The starting design is an 82-residue helical minibinder, set against a ProQ/FINO family protein from Brucellaceae.

Target sequence: MNINSTIVSKPPVATEKDLRRCKAIESLLVQPLGVLPTEIGDPIRPVTIGFFQQVSPLLKPDASVTALRRAIGAYVHSKRYYLSCSQTDAMRHDLDGNPFEPVSETDRLNAEERLSASGQQTNIVPTSSIAPSPVSEAQSKRDLIRAALLGKSRS

Starting binder: NYEEFKKEAEEIIRKFAKKNKKKFPGVTEEFVEGMFLWYKERTMGFDEVANVTAEELLKDMEENAEELFEEYIEYLEEMAGQ

The predicted pose of the binder on its target:
């Protein structure tokens, strides 16, 4: 079996929605970021922890910090971004797009949980607020209650 | 404080939903709570040290309500496999 032909381990590529999110980020900055896709088909790469802190010095003088937070949040919580973090051997990249450290197993598993919930309506408890609850197993509040959020009883 | 922020944020969501019922029908209280929690996560949950004020977030919600509604609904559809 030819594992180097298995594209599954490569980062997912950007769609039009992903590009809109990235352009929203870059429109607030004095310069583009090498880590962000610019064309459909460009790879989506996990970014460094503390990405906001590294990007915020590049904010245009008249741009809103809150707008930047929202734009970054939209990108790093998007479906294809989670997919990029969920890959085995996924790497975080610096602002120039160079890989420098692996995505932690915790973050990879969290991304997988967000993706596996995609066929279920699960936005109320763990998407929000709280650090993962102690009921961590399949009952992790995030996903099991999402599952059991079926149980959000209404959505 | 958190309770006051939650109350005000949910009210912004409710008011927008009522004004735009033709475009966004079927907004329940569960939708309102879900949207608040989703918004909180995406503005505060990626920062290990969040230093954004509630006033800044409430203003952002008021100014961008329609876009946020569209994004939240798209998020729900993506999560449901639509």
């Amino acid at each position: 079996m030819n594992i180097n032909s298995t594209i599954v381990s490569k980062p997912p590529v950007a769609t039009e929605k992903d590009l809109r999110r990235c352009k929203a980020i870059e429109s607030l900055l004095v310069q583009p970021l090498g880590v962000l896709p610019t064309e459909i088909g460009d790879p989506i790469r996990p970014v460094t922890i503390g990405f906001f802190q590294q990007v915020s010095p590049l904010l245009k003088p008249d741009a809103s910090v809150t707008a930047l937070r929202r734009a970054i949040g939209a990108y790093v919580h998007s479906k294809r971004y989670y997919l990029s973090c969920s890959q085995t051997d996924a790497m975080r990249h610096d602002l120039d797009g160079n890989p420098f450290e692996p995505v932690s197993e915790t973050d990879r598993l969290n991304a997988e949980e967000r993706l596996s919930a995609s066929g279920q309506q699960t936005n109320i408890v763990p998407t929000s607020s709280i650090a993962p609850s102690p009921v961590s197993e399949a009952q992790s509040k995030r996903d099991l209650i999402r599952a059991a959020l079926l149980g959000k009883s209404r959505s | 404080n958190y309770e006051e922020f939650k109350k005000e944020a949910e009210e912004i969501i409710r008011k927008f939903a009522k004004k735009n019922k033709k475009k966004f029908p079927g907004v329940t209280e569960e939708f309102v709570e879900g949207m608040f929690l989703w918004y909180k996560e995406r503005t505060m949950g990626f920062d290990e040290v969040a230093n954004v004020t509630a006033e800044e977030l409430l203003k952002d919600m008021e100014e961008n309500a329609e876009e946020l509604f569209e994004e939240y609904i798209e998020y729900l559809e993506e999560m449901a496999g639509q």

All structures here, and all changes in binding, are computed predictions rather than measurements.

On the binder's second helix, E41 lies against target H77 and forms a salt bridge with target R114. In the following loop, F46 rests among target F52, R69 and G73. The third helix gathers D60, N64, E67 and L68 around target R70, and farther along its M79 reaches target S118. Each round mutates the baseline, meaning the best design so far.

Round 1 builds E41->Q from the starting design, and the variant is predicted to be neither stronger nor weaker. Glutamine gives up the salt bridge to target R114 but stays against target H77, adding a backbone hydrogen bond to it. The binder shifts and makes new contacts elsewhere, which may offset the lost charge pair. The baseline stays.

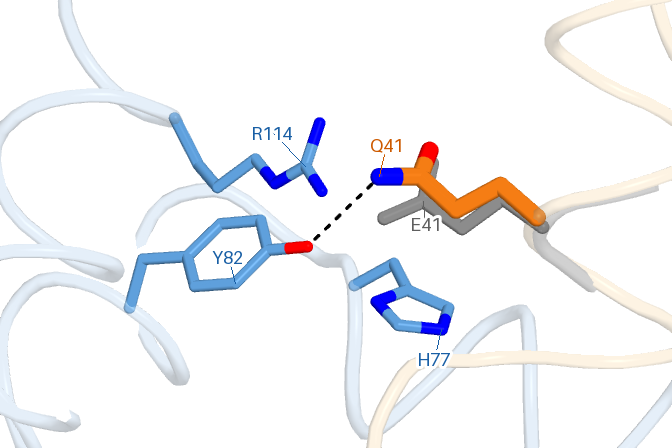
E41->Q near target H77, Y82 and R114, with the old side chain gray, the new one orange and target residues blue. Here and below, any dashes link polar atoms that lie close in one sampled model; the text goes by what most predictions agree on, which may be fewer bonds.

In round 2, as a result of E41->R, predicted affinity is neither gained nor lost. Arginine makes the same contacts with target H77 as glutamine, in a shifted pose, while placing its positive charge beside target R114. Since even charge reversal is tolerated, the original salt bridge seems dispensable. E41 is retained.

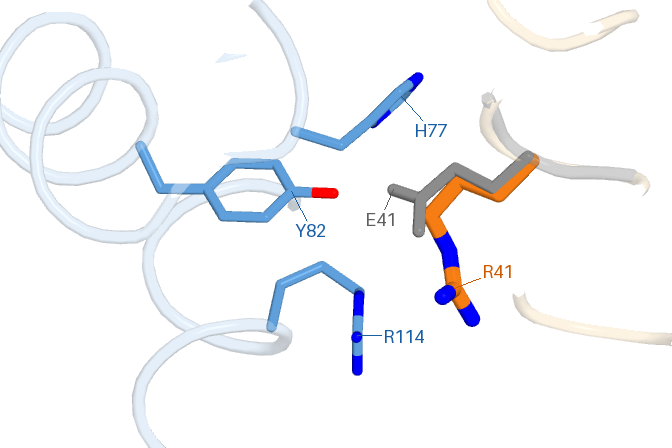
E41->R beside target H77, Y82 and R114.

Round 3 tries E33->L, and computationally this binder compares unfavorably with the baseline. E33, on the second helix, has no consistent target contact, yet the mutant cannot be placed reliably on the target. The contacts do not explain this loss.

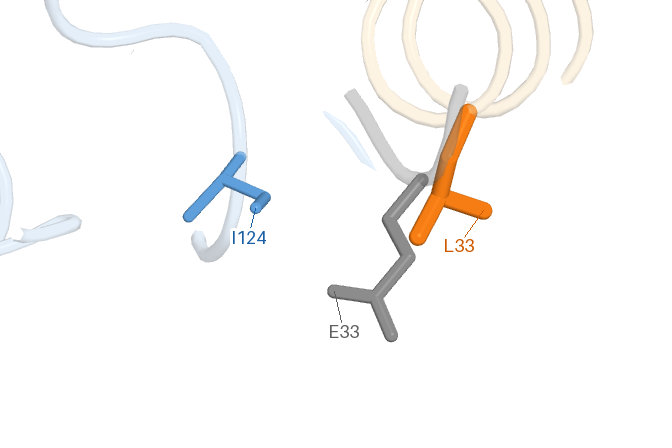
E33->L overlaid on the earlier pose, with target I124.

Think of round 4's D47->F as a predicted downgrade to binding. The loop aspartate only grazes target F52 and Q53. An aromatic ring could in principle pair with that phenylalanine, but no dependable binding arrangement emerges. Perhaps the loop needs the small polar residue to hold its shape.

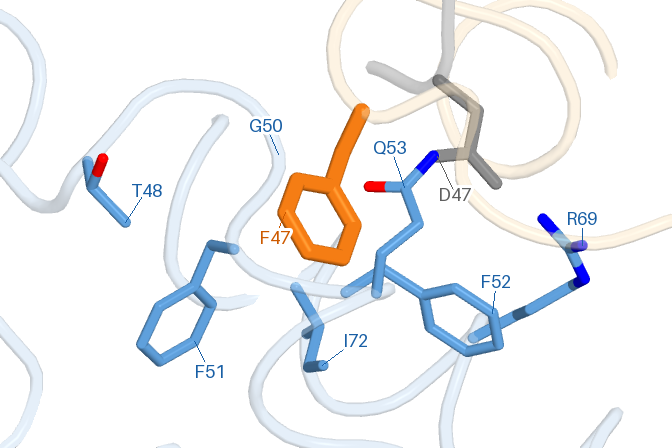
D47->F overlaid on the earlier pose, near target F51, F52, Q53 and R69.

Round 5 makes D60->P from the baseline, and the variant is modelled as the weaker binder. Aspartate touches target T66 and forms a salt bridge with target R70; with proline, the binder's placement becomes uncertain. Proline removes the charge and cannot donate a helical backbone hydrogen bond, so either effect could be responsible.

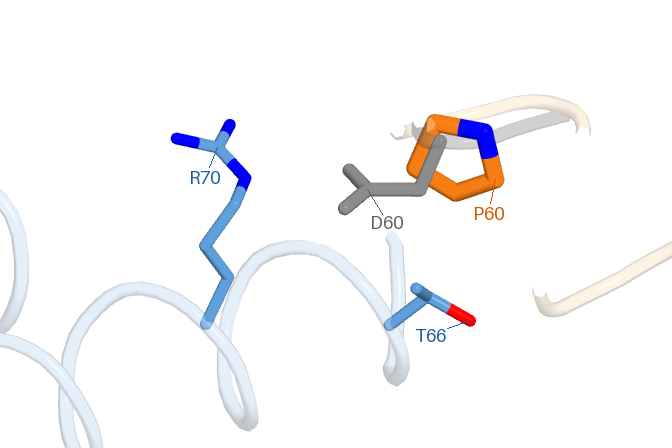
D60->P overlaid on the earlier pose, with target T66 and R70.

Round 6 brings M79->F, and predicted affinity is gained. Where methionine meets only target S118, phenylalanine lies against target S78, K79, Y82 and S118 and makes a backbone hydrogen bond to the last. The broad, rigid ring probably fills this site better, even though the shifted pose puts binder E78 near the like-charged target D18. This becomes the baseline.

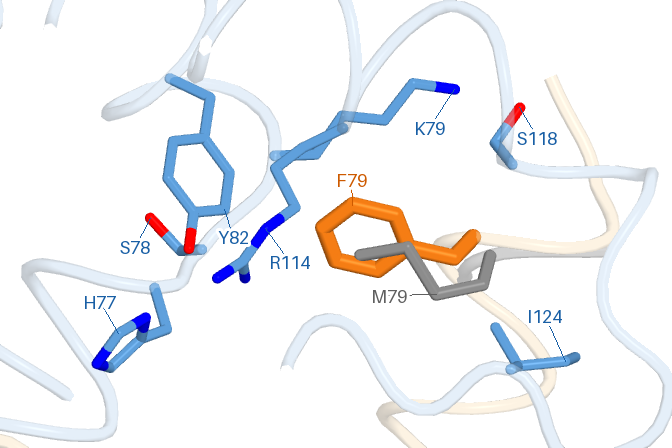
M79->F among target S78, K79, Y82 and S118.

Round 7 pairs Y39->I with E48->D, and computed binding compares very unfavorably with the new baseline. Binder Y39 leans on target R70, whereas isoleucine finds no lasting partner. In the loop, the shorter aspartate exchanges light contact with target G50 through Q53 for packing against target I49. The binder moves, and its F79 loses target S78. Neither mutation can be blamed alone.

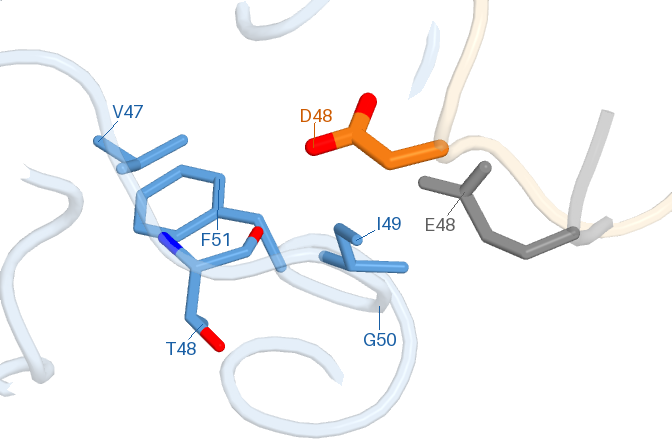
E48->D near target I49, G50 and F51.

Consider round 8's L68->K a large downgrade to predicted binding. Leucine on the third helix sits against target R70, and the lysine variant has no trustworthy pose. A positive charge next to that arginine is a plausible cause, as is the loss of hydrophobic packing.

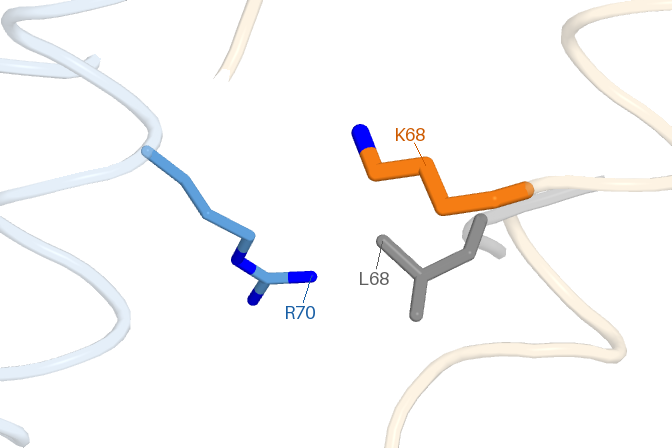
L68->K beside target R70.

Round 9 builds E41->W, which is predicted to be the weaker binder. Tryptophan touches target H77 and R114 but cannot form the salt bridge. Around target R70, binder E67 gains a salt bridge, Y39 and D60 lose packing, and R42 brings a like charge close. Glutamine and arginine were tolerated here on the earlier baseline, so bulk is a likelier problem than the missing negative charge.

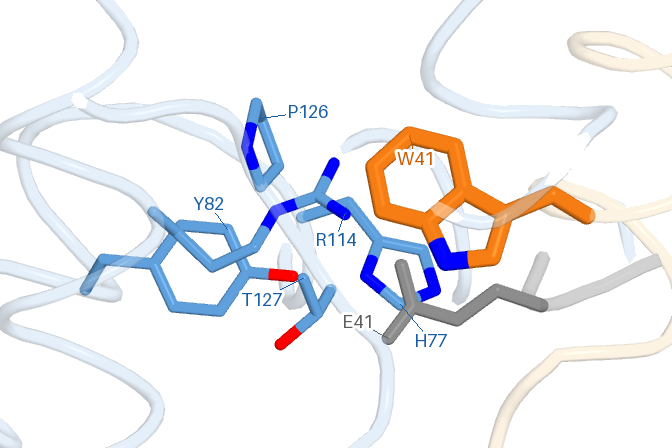
E41->W with target H77, Y82 and R114.

In round 10, P25->F and F46->L together leave predicted affinity about where it is. Binder position 25 goes from brushing the target to resting on its A148, L150 and G151. At binder position 46, leucine keeps target R69 and I72 and picks up F52, but loses G73 and V76. The changes could cancel, or each could be neutral. Neither is kept.

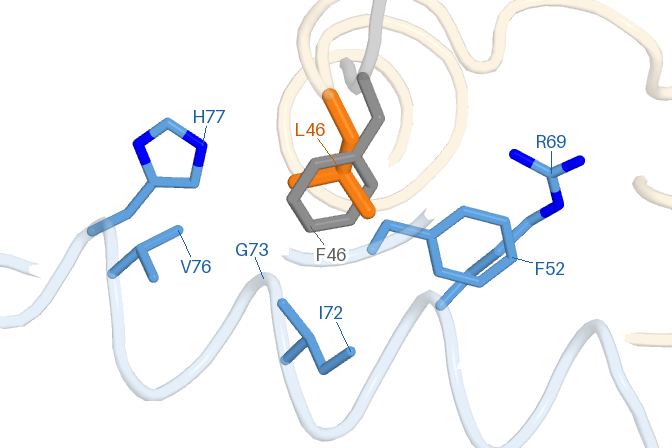
F46->L among target F52, R69, I72, G73 and V76.

Round 11 takes P25->F alone, and computationally it binds comparably to the baseline. The ring settles on target A148, which proline only skims, while binder Q82 loses a backbone hydrogen bond to target K79. This suggests that both mutations in the previous round are roughly neutral. P25 stays.

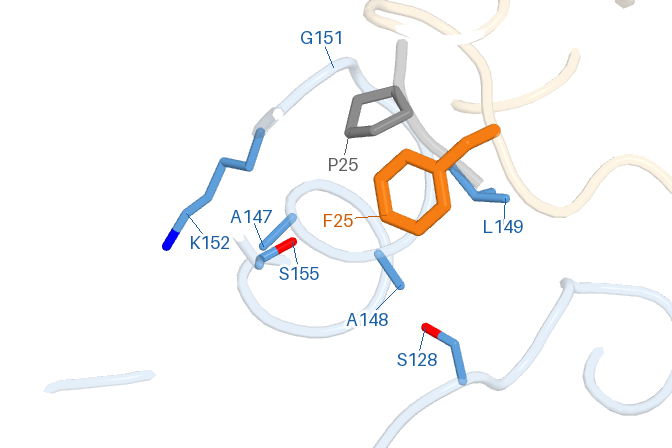
P25->F near target A147, A148, L149 and G151.

Think of round 12, E56->V with L76->Y, as a downgrade to modelled binding. Both sit on the third helix. Position 56 hardly reaches target T66 before or after, and tyrosine only grazes target T122, where leucine has no regular partner. The pose shifts and binder Q82 loses its hydrogen bond, but these small differences do not clearly explain the result.

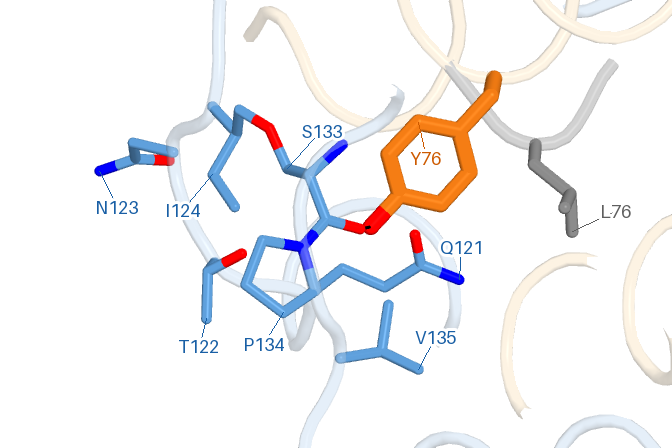
L76->Y near target Q121, T122 and I124.

Round 13 builds E48->M and V52->G into the baseline, giving a weaker predicted binder. Methionine packs against target F52 and I72, more closely than glutamate approaches that patch, but glycine forfeits valine's contact with target R69. As the binder shifts, its T43 also leaves target R70. Glycine may loosen the loop, although the two mutations are not tested separately.

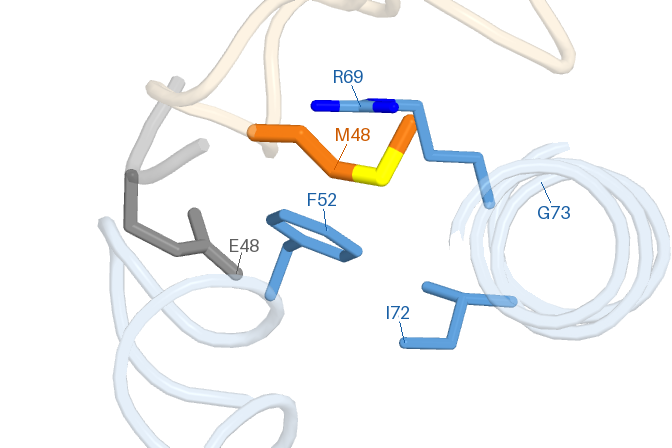
E48->M with target F52, R69, I72 and G73.

In round 14, as a result of A80->Y, predicted affinity rises. Alanine, near the end of the third helix, scarcely reaches target S118; tyrosine lies against both target A117 and S118 in an adjusted pose. The larger side chain probably covers surface that a methyl group cannot. The gain comes despite losing binder Q82's hydrogen bond, and Y80 joins F79 in the baseline.

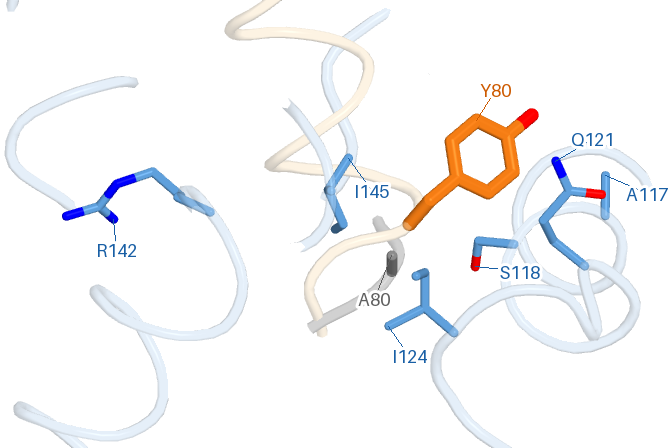
A80->Y near target A117, S118, R142 and I145.

Round 15 tries the reversal F79->M, and computationally it binds less favorably than the baseline. Methionine keeps target K79 and S118 but loses S78 and Y82. This supports the inference that the ring's wider coverage matters even with Y80 next door, so F79 stays.

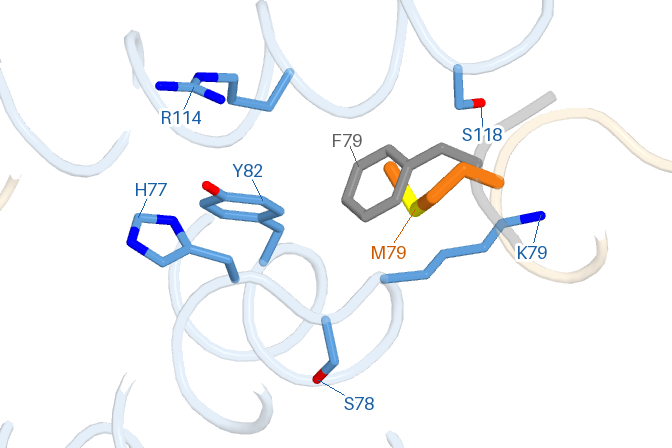
F79->M among target S78, K79, Y82 and S118.

Regard round 16's E48->P as neutral for predicted binding. In this baseline the loop glutamate has no persistent target contact, and proline only brushes target I49 and Q53. Elsewhere, gains such as a hydrogen bond from binder Y75 to target R114 may balance binder T43's departure from target R70. The mutation is not carried forward.

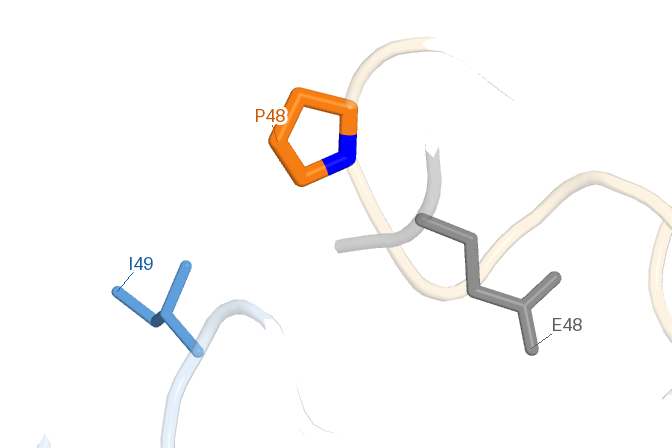
E48->P beside target I49.

Round 17 builds K6->R and W38->M from the baseline, and the variant is predicted to be much the stronger binder. Neither position, on the first and second helices respectively, holds a target contact before or after. The gains lie elsewhere: binder E41 makes a backbone hydrogen bond to target H77, while binder N64 packs against target R70 and binder E67 forms a salt bridge with it. Altered packing within the binder may present these residues better, but neither mutation can take the credit alone. Both are kept.

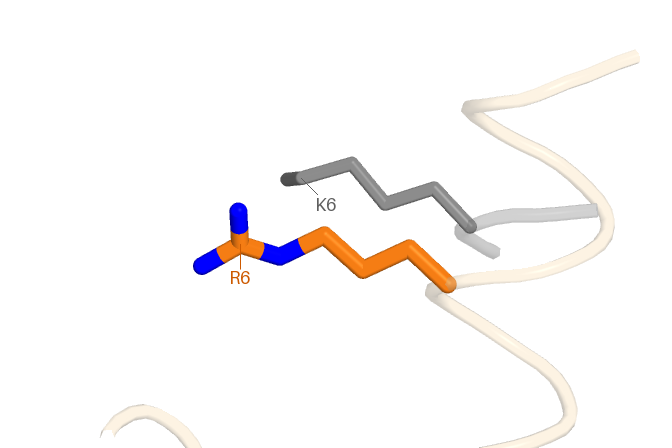
K6->R, with no target residue close enough to be drawn.

The best design overall carries K6->R, W38->M, M79->F and A80->Y. It is predicted to bind far better than the starting design, and its interface is modelled with confidence.

Final binder: NYEEFRKEAEEIIRKFAKKNKKKFPGVTEEFVEGMFLMYKERTMGFDEVANVTAEELLKDMEENAEELFEEYIEYLEEFYGQ

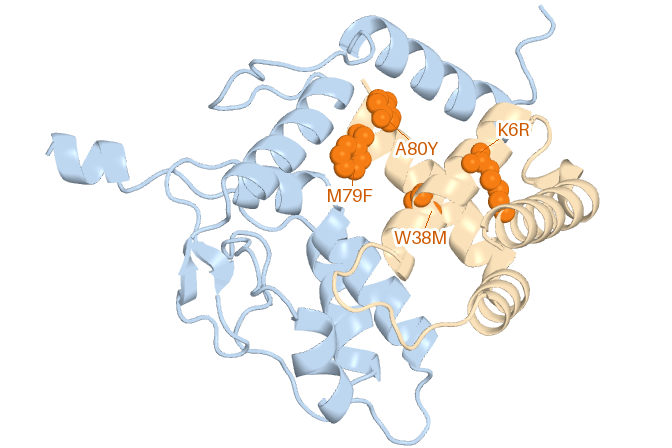
The whole final complex, with the target pale blue, the binder pale orange and the side chains that differ from the start as orange spheres.

The predictions most clearly favor aromatic side chains at the end of the binder's third helix. F79 covers target S78, K79, Y82 and S118, and outperforms methionine in both comparisons. Y80 also helps as a single mutation, and in the final complex it meets target S118, A138, K141 and R142.

Around target R70, the favored design combines negative charge with packing: binder D60 and E67 supply salt bridges, while Y39, T43 and N64 lie against the arginine. In the binder's loop, hydrophobic F46 meets target F52, R69, I72 and V76, with leucine apparently acceptable too, and binder V52 adds contact with target R69. Binder position 41, facing target H77 and R114, accepts long polar side chains of either charge or none, but fares worse with tryptophan.

The predictions argue against proline at binder position 60, lysine at 68, and the hydrophobic replacements E33->L and D47->F. They also disfavor the pairs Y39->I with E48->D, E56->V with L76->Y, and E48->M with V52->G. Extra contact alone is not enough, as P25->F shows. Finally, they favor keeping binder R6 and M38 together, a reminder that residues with no steady hold on the target can still shape the interface.